# Mutating a minibinder against a Streptomyces PqqD family protein

The target was a PqqD family protein from Streptomyces.

Target sequence: MSSIGWCRHFSDPALEVAVRVRPTPGVVAAAVDADGCLELRADYVAGSGRFRCGPVGTAMWIVLRRHDGDAGIAADTLAKLWNTAPENARADLDIWVEEMRDAGLLCVQPAP

Starting binder sequence: VSQEQLEELIYLAMLGLAGLAIEAFAKSPEEAARLREFLSSIVSKIKEAYRERMRERRRRRRRRRRRR

Co-folded model of the target and the binder:
């Protein structure tokens, strides 16, 4: 039964909808260099390109991909990695995800 | 070592857990040594970059509190 006694419709749908942040179709990781920068390749209908993340973005990509786009688990993992508050790591991750979405490199999908 | 394997190695290395995985993925002792150096460099760059971001955030916060 899907009913919850306290929150039939009061939950924020965006918060209750399980979503995953995954590469836009056609985007793949191609390399990581010794400076910690990740290279992404994109093969879109209109063309192709190469994109580069700095080291913080590399860590975020790897952790996010390792946890199948679960931003909550990814943020918690990054917080432990960087010995920072989970809220701080989540805020940083959210900013990076939005930048990557604006660049067409990530998209939000329903879970699973 | 494939890109997928490399990403797994970096993940484990960031957590301090890469040792056995390096030996499992490397095809030779020489490759294992190169992977160790490479992964160490990557992890160091990642941690340094985040520390610098936190230092800059603190500097900006202090400037705002002392702003005249």
């Amino acid at each position: 039964m899907s009913s919850i006694g306290w929150c039939r419709h009061f939950s924020d749908p965006a918060l209750e909808v399980a979503v995953r942040v995954r590469p836009t179709p056609g985007v793949v990781a191609a390399a990581v260099d010794a400076d910690g920068c990740l290279e992404l390749r994109a093969d879109y209908v209109a063309g192709s390109g190469r994109f580069r993340c700095g080291p913080v973005g590399t860590a975020m990509w790897i952790v996010l991909r390792r946890h199948d786009g679960d931003a909550g688990i990814a943020a918690d993992t990054l917080a432990k990695l960087w010995n920072t508050a989970p809220e701080n790591a989540r805020a940083d991750l959210d900013i990076w995800v939005e930048e990557m979405r604006d660049a067409g490199l990530l998209c939000v999908q329903p879970a699973p | 070592v494939s890109q997928e394997q490399l990403e797994e190695l970096i993940y484990l290395a960031m957590l301090g857990l890469a040792g056995l995985a390096i030996e499992a993925f490397a095809k030779s002792p020489e490759e294992a040594a190169r992977l160790r150096e490479f992964l160490s460099s990557i992890v160091s760059k990642i941690k340094e970059a985040y520390r610098e971001r936190m230092r800059e955030r603190r500097r900006r916060r202090r400037r705002r509190r002392r702003r005249r």

All structures and binding changes described here were predicted by a computational model, not observed in experiments.

## Trial 1: E7->Q + K47->R

E7->Q + K47->R was predicted to bind much more weakly than the starting binder, which remained the working design. Binder E7 had rested against target I62, whereas Q7 only grazed target K80, and binder Q3 lost target A29 and A31. Binder position 47, previously without a steady partner, brushed target L81. The changed partners suggested that the binder's first helix had shifted.

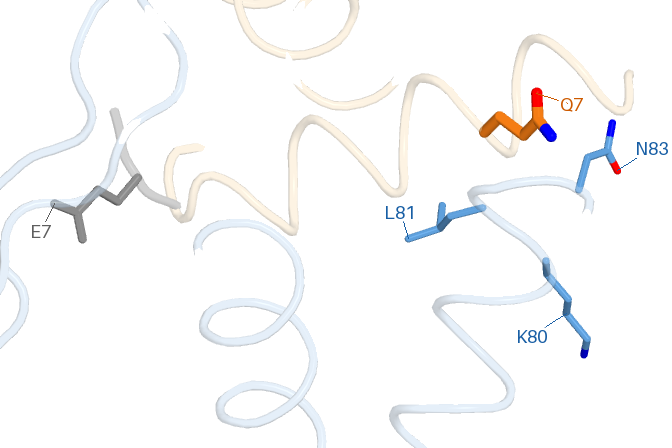
E7->Q near target K80, L81 and N83, with the old binder laid onto the new pose (old side chain gray, new one orange, target residues blue). In every panel, a dashed line is a polar contact in that particular model; the text counts only contacts that most of the models share.

## Trial 2: L6->E + K45->T + Y50->R + R53->E

Predicted binding was far weaker, and the variant could not be placed reliably. In the working design, binder Y50 lay against target V56, W82 and T84 and hydrogen-bonded to D92. Binder K45 met target D35, while binder L6 and R53 reached target V32 (lightly) and V56. Trading an aromatic ring for a charge in a partly nonpolar site was one plausible cost.

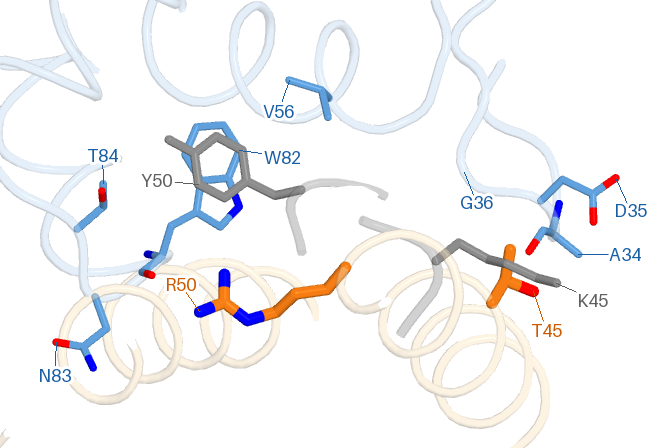
Y50->R + K45->T laid onto the earlier pose, near target D35, V56 and W82.

## Trial 3: E7->V + I10->V + Y11->V + R57->Y

This variant was also expected to bind much more weakly, with no dependable pose. Binder E7, I10 and Y11 had surrounded target I62, and Y11 also reached target V63, R66 and H67. Short, branched valines probably covered this surface poorly and favored the helix less. Tyrosine also could not reproduce the salt bridge from binder R57 to target D92.

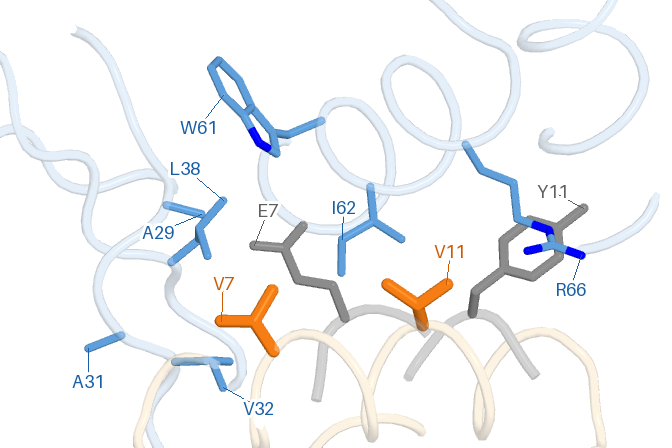
Y11->V + E7->V with target V32, I62 and R66.

## Trial 4: Q3->F + L6->F + A49->I + R57->K

The model predicted far weaker binding and left the binder's placement uncertain. Binder Q3 had lain along target strand residues A29 to A31, and binder A49 against target P55. Bulkier groups may not have fitted there, although the effects of binder F6 and K57 could not be separated from theirs.

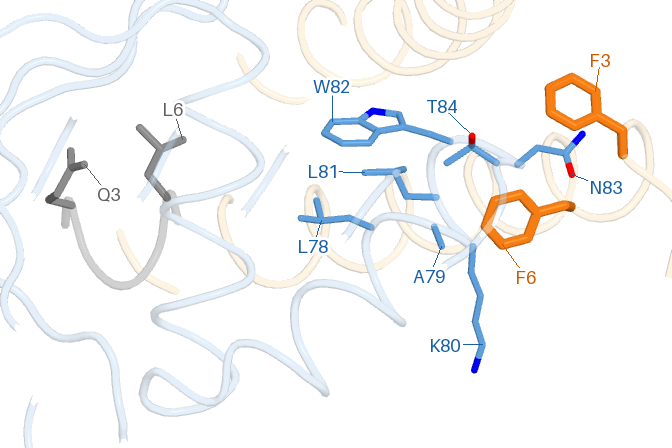
Q3->F + L6->F laid onto the earlier pose, with target residues L78 to T84.

## Trial 5: F38->Y + K45->R + R53->L + M54->F

These mutations were predicted to weaken binding. Binder Y38 kept target A34 and exchanged contact with D33 for a hydrogen bond to the V32 backbone, while binder R45 added a salt bridge to target D35. Binder L53 only skimmed target V56, and position 54 moved its glancing contact from target D92 to N88. New polar bonds were thus no guarantee of a better design.

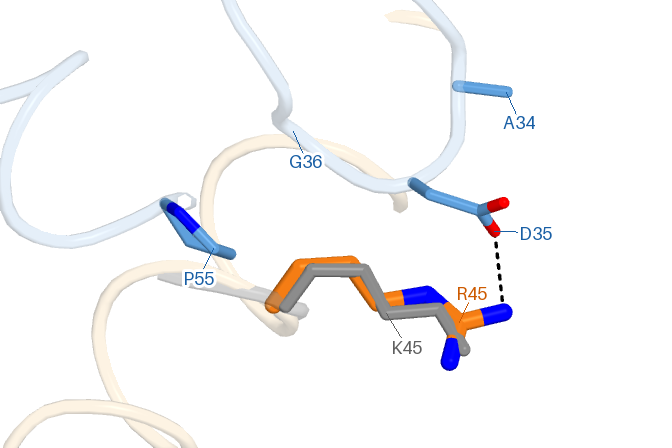
K45->R beside target A34, D35 and P55.

## Trial 6: E7->I + I10->M + R53->Q + R57->H

The variant was computed to bind more weakly. Binder positions 7, 10 and 53 kept their partners, but H57 offered target D92 a hydrogen bond in place of a salt bridge. Target A34 lost binder I42, and its backbone hydrogen bond passed from binder S41 to K45. The missing charge pair or the rearranged loop contacts could have contributed.

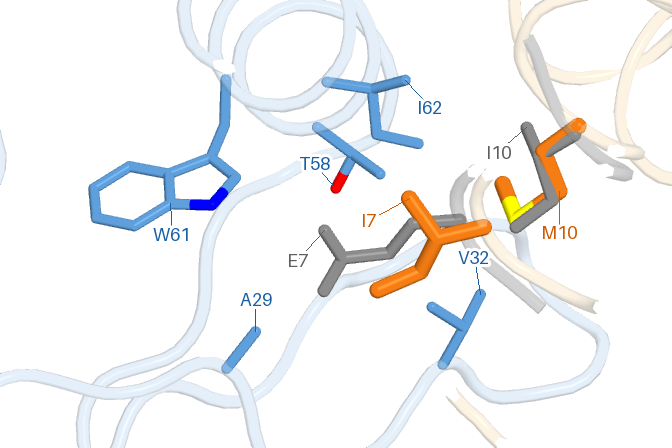
E7->I + I10->M with target V32, W61 and I62.

## Trial 7: Y11->F + R53->Y

Y11->F + R53->Y was predicted to bind more weakly. Binder F11 still covered target I62, V63 and R66 but, lacking the hydroxyl, lost the hydrogen bond to H67. Binder position 53 moved from target V56 to D92, and binder I42 and Y50 lost target V32 and T84, respectively. The hydroxyl seemed useful, though its removal was not tested alone.

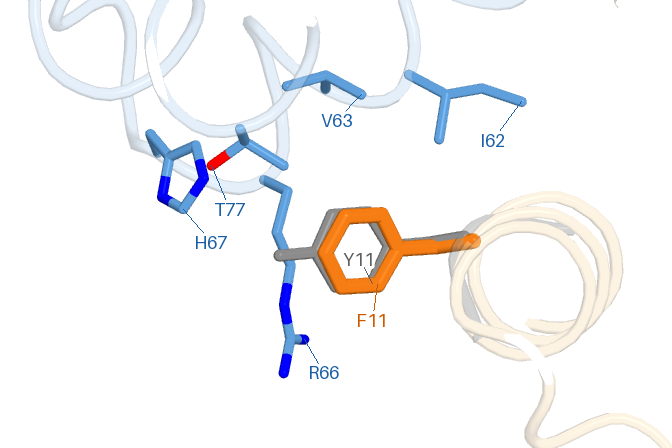
Y11->F with target I62, V63, R66 and H67.

## Trial 8: Q3->E + I46->V + R53->Y + R57->I

Weaker binding was again the prediction. Binder E3 only brushed the target strand where Q3 had rested, perhaps because a charge suited those alanines poorly, and binder I57 could not pair with target D92. Binder V46 retained target P55 and A59, while Y53 leaned on target D92. Added contacts, including binder K47 with target L81, apparently did not compensate.

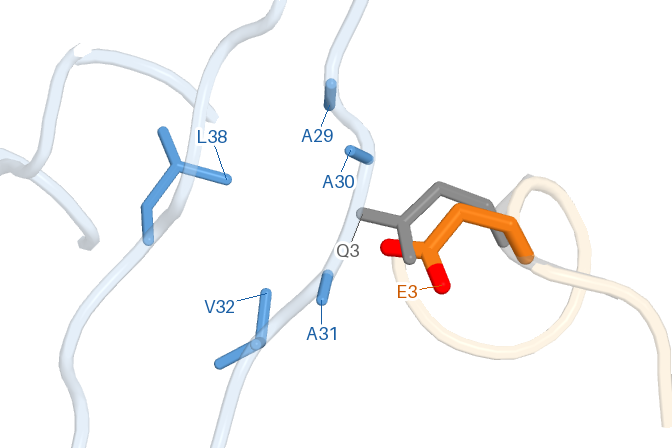
Q3->E beside target A29, A30, A31 and V32.

## Trial 9: E7->D + I10->R + R53->H + R57->L

This combination was predicted to bind far more weakly, and no trustworthy complex emerged. Binder I10 had sat against target V32 and I62, a nonpolar surface where arginine's charge would probably be costly to bury. Leucine at binder position 57 also removed the positive partner of target D92.

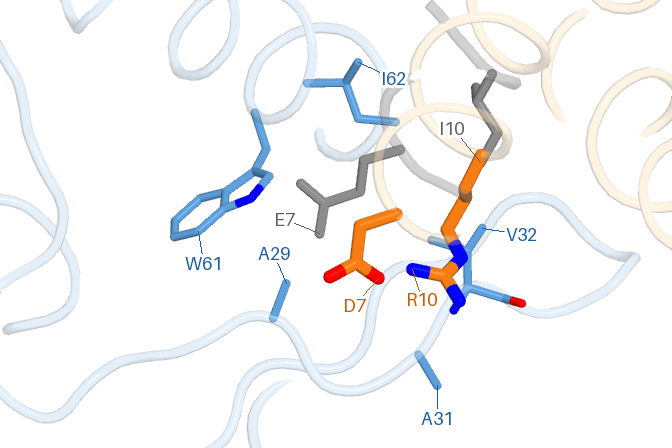
I10->R + E7->D laid onto the earlier pose, near target V32 and I62.

## Trial 10: E7->D + E8->D + Y11->G + F38->A

Modelled binding became much weaker, so the starting sequence was still the working design. Every mutation shortened a contacting side chain. Binder D8 no longer formed the salt bridge to target R66, binder D7 and G11 scarcely reached target I62, and binder A38 lost target D33 and A34. Reduced coverage was the likely cause, possibly compounded by glycine loosening the helix.

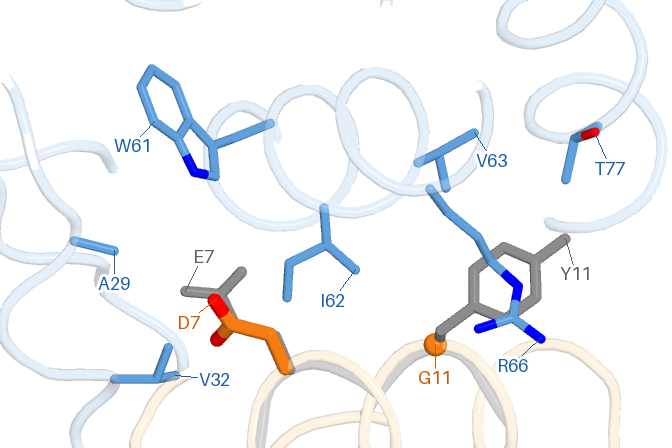
Y11->G + E7->D with target I62, V63 and R66.

## Trial 11: L15->H + K27->S + R66->F + R68->F

This variant was predicted to bind more tightly and became the working design. None of the replaced binder residues had held a steady contact, but H15 now settled against target L81, extending the first helix's footprint. Binder loop residues S27, F66 and F68 stayed off the interface. H15 offered the most visible explanation, although indirect effects of the loop mutations could not be excluded.

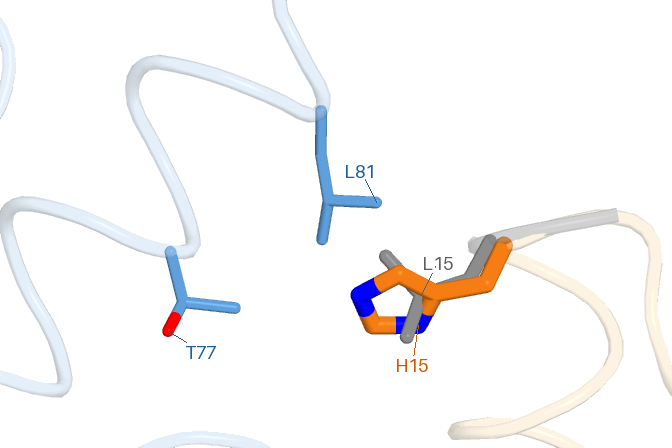
L15->H with target T77 and L81.

## Trial 12: F38->L + R53->L

F38->L + R53->L tightened predicted binding further, and both mutations were carried into the working design. Binder L38 kept target A34 but released D33, and binder S41 replaced I42 in nestling against A34. Binder L53 gave up target V56 and only grazed D92. These contacts did not readily explain the gain. R53->L had also appeared in the unfavorable trial 5, so its own contribution stayed unclear.

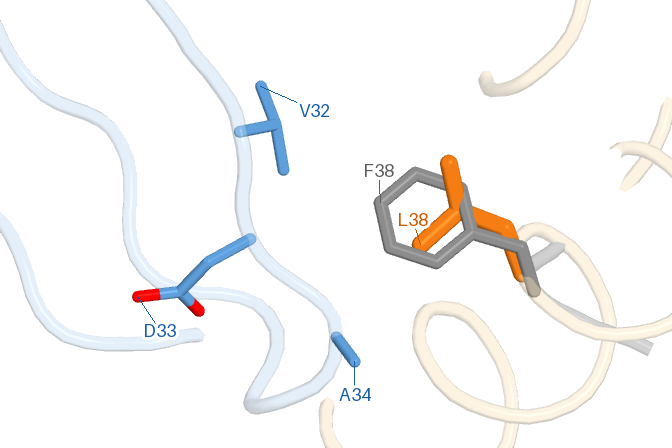
F38->L beside target V32, D33 and A34.

## Trial 13: Q5->E + E23->L

Predicted binding was essentially unchanged by Q5->E + E23->L, and the pair was not adopted. Neither binder position steadily engaged the target before or after, consistent with the neutral result. Elsewhere, binder I42 regained target A34 and binder Y50 hydrogen-bonded to target T84, without evident benefit.

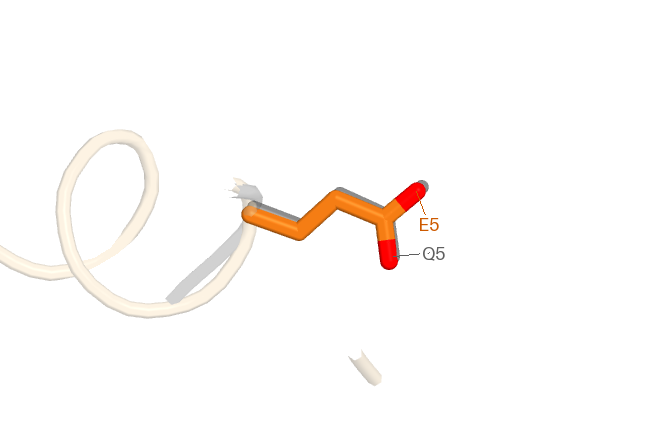
Q5->E, with no target residue near enough to draw.

## Trial 14: L6->I + E7->F + M54->N + R57->Q

The variant was expected to bind more weakly than the working design. Binder F7 spread beyond target I62 onto A29, V32 and L38, but binder Q3 lost target A29 and A31, suggesting competition for the strand. Binder I6 and N54 lacked their predecessors' light contacts. Neutral Q57 reduced the salt bridge with target D92 to a hydrogen bond, another possible cost.

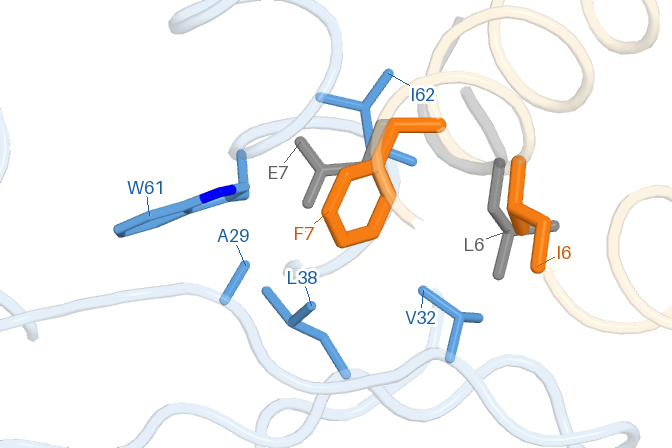
E7->F + L6->I with target A29, V32, L38 and I62.

## Trial 15: L6->F + A49->P + Y50->W + R57->G

Much weaker binding was predicted for this set. Binder F6 sat more fully against target V32, and binder W50 reached target D92 as well as W82. However, binder P49, G57 and H15 lost target P55, D92 and L81, respectively. Proline and glycine both tend to destabilize helices, so they may also have disturbed the binder's third helix.

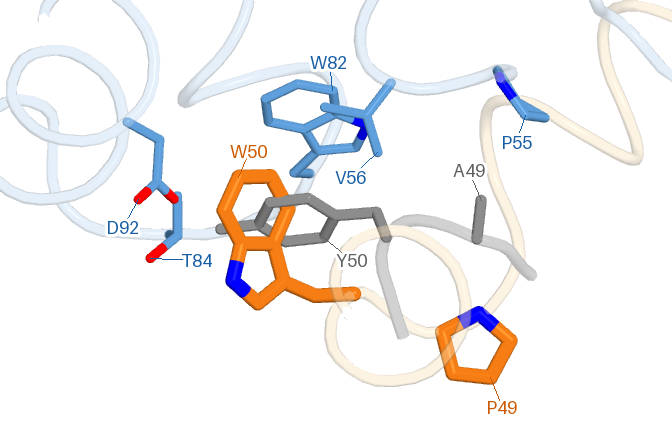
Y50->W + A49->P with target P55, W82 and D92.

## Trial 16: S41->A + A49->M + Y50->F + L53->G

In the model, this variant bound more weakly. Binder A41 lacked the hydroxyl with which S41 had hydrogen-bonded to the target A34 backbone. Binder M49 kept target P55, binder F50 kept W82 and added T84, and binder G53 had no lasting partner. The lost hydrogen bond and a more flexible helix were both plausible causes.

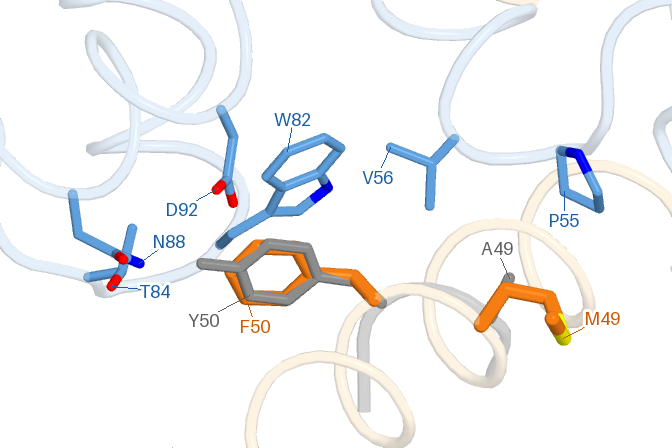
Y50->F + A49->M with target P55, W82 and T84.

## Trial 17: S41->D + I42->M

S41->D + I42->M was predicted to bind more weakly and was set aside. Binder D41 lost the hydrogen bond to target A34, and its charge may have been unwelcome near target D33 and D35. Binder M42 kept target V32 but traded G36 for D33 and A34. Farther away, binder M14 lost target I62 and binder I46 lost target A59.

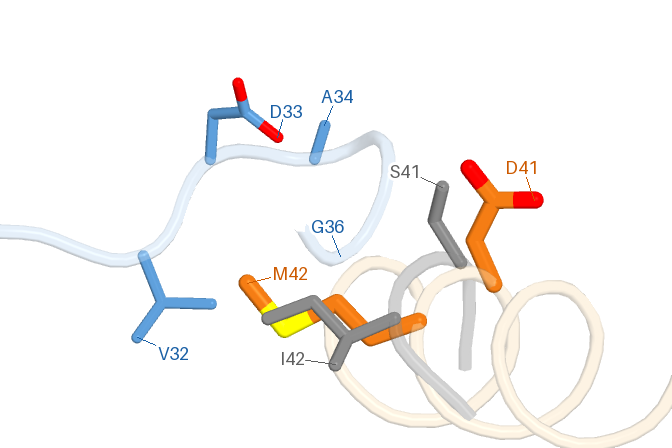
I42->M + S41->D with target V32, D33, A34 and G36.

## The final design and what the predictions favored

The best design carried L15->H + K27->S + R66->F + R68->F from trial 11 and F38->L + R53->L from trial 12. It was predicted to bind more tightly than the start, with a confidently modelled interface.

Final binder sequence: VSQEQLEELIYLAMHGLAGLAIEAFASSPEEAARLRELLSSIVSKIKEAYRELMRERRRRRRRRRFRF

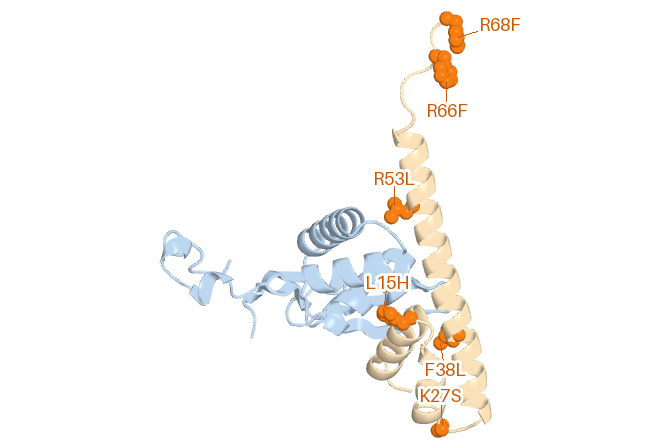
The final complex, with the target pale blue, the binder pale orange and side chains that differ from the start as orange spheres.

Because mutations always came in groups, preferences at single positions remained inferences. On the binder's first helix, the predictions favored nonpolar I10 and M14 around target I62, with Y11 supplying a ring for that patch and a hydroxyl for target H67. Around them, binder Q3 lay along the target strand, E7 rested on target I62, acidic E8 paired with target R66, and H15 reached target L81.

On the third helix, the favored binder held target residues V32 to G36 with aliphatic L38 and I42, a small hydrogen-bonding S41 and basic K45. Nonpolar I46 and small A49 covered target P55, aromatic Y50 met target W82, and R57 paired with target D92. Every variant that replaced binder R57 fared worse.

The predictions disfavored sets that shortened the side chains around target I62, put charges at binder positions 3, 10, 41 or 50, removed the hydroxyl of binder Y11 or S41, or placed glycine or proline in the helices. They favored keeping these anchors while adjusting the residues around them.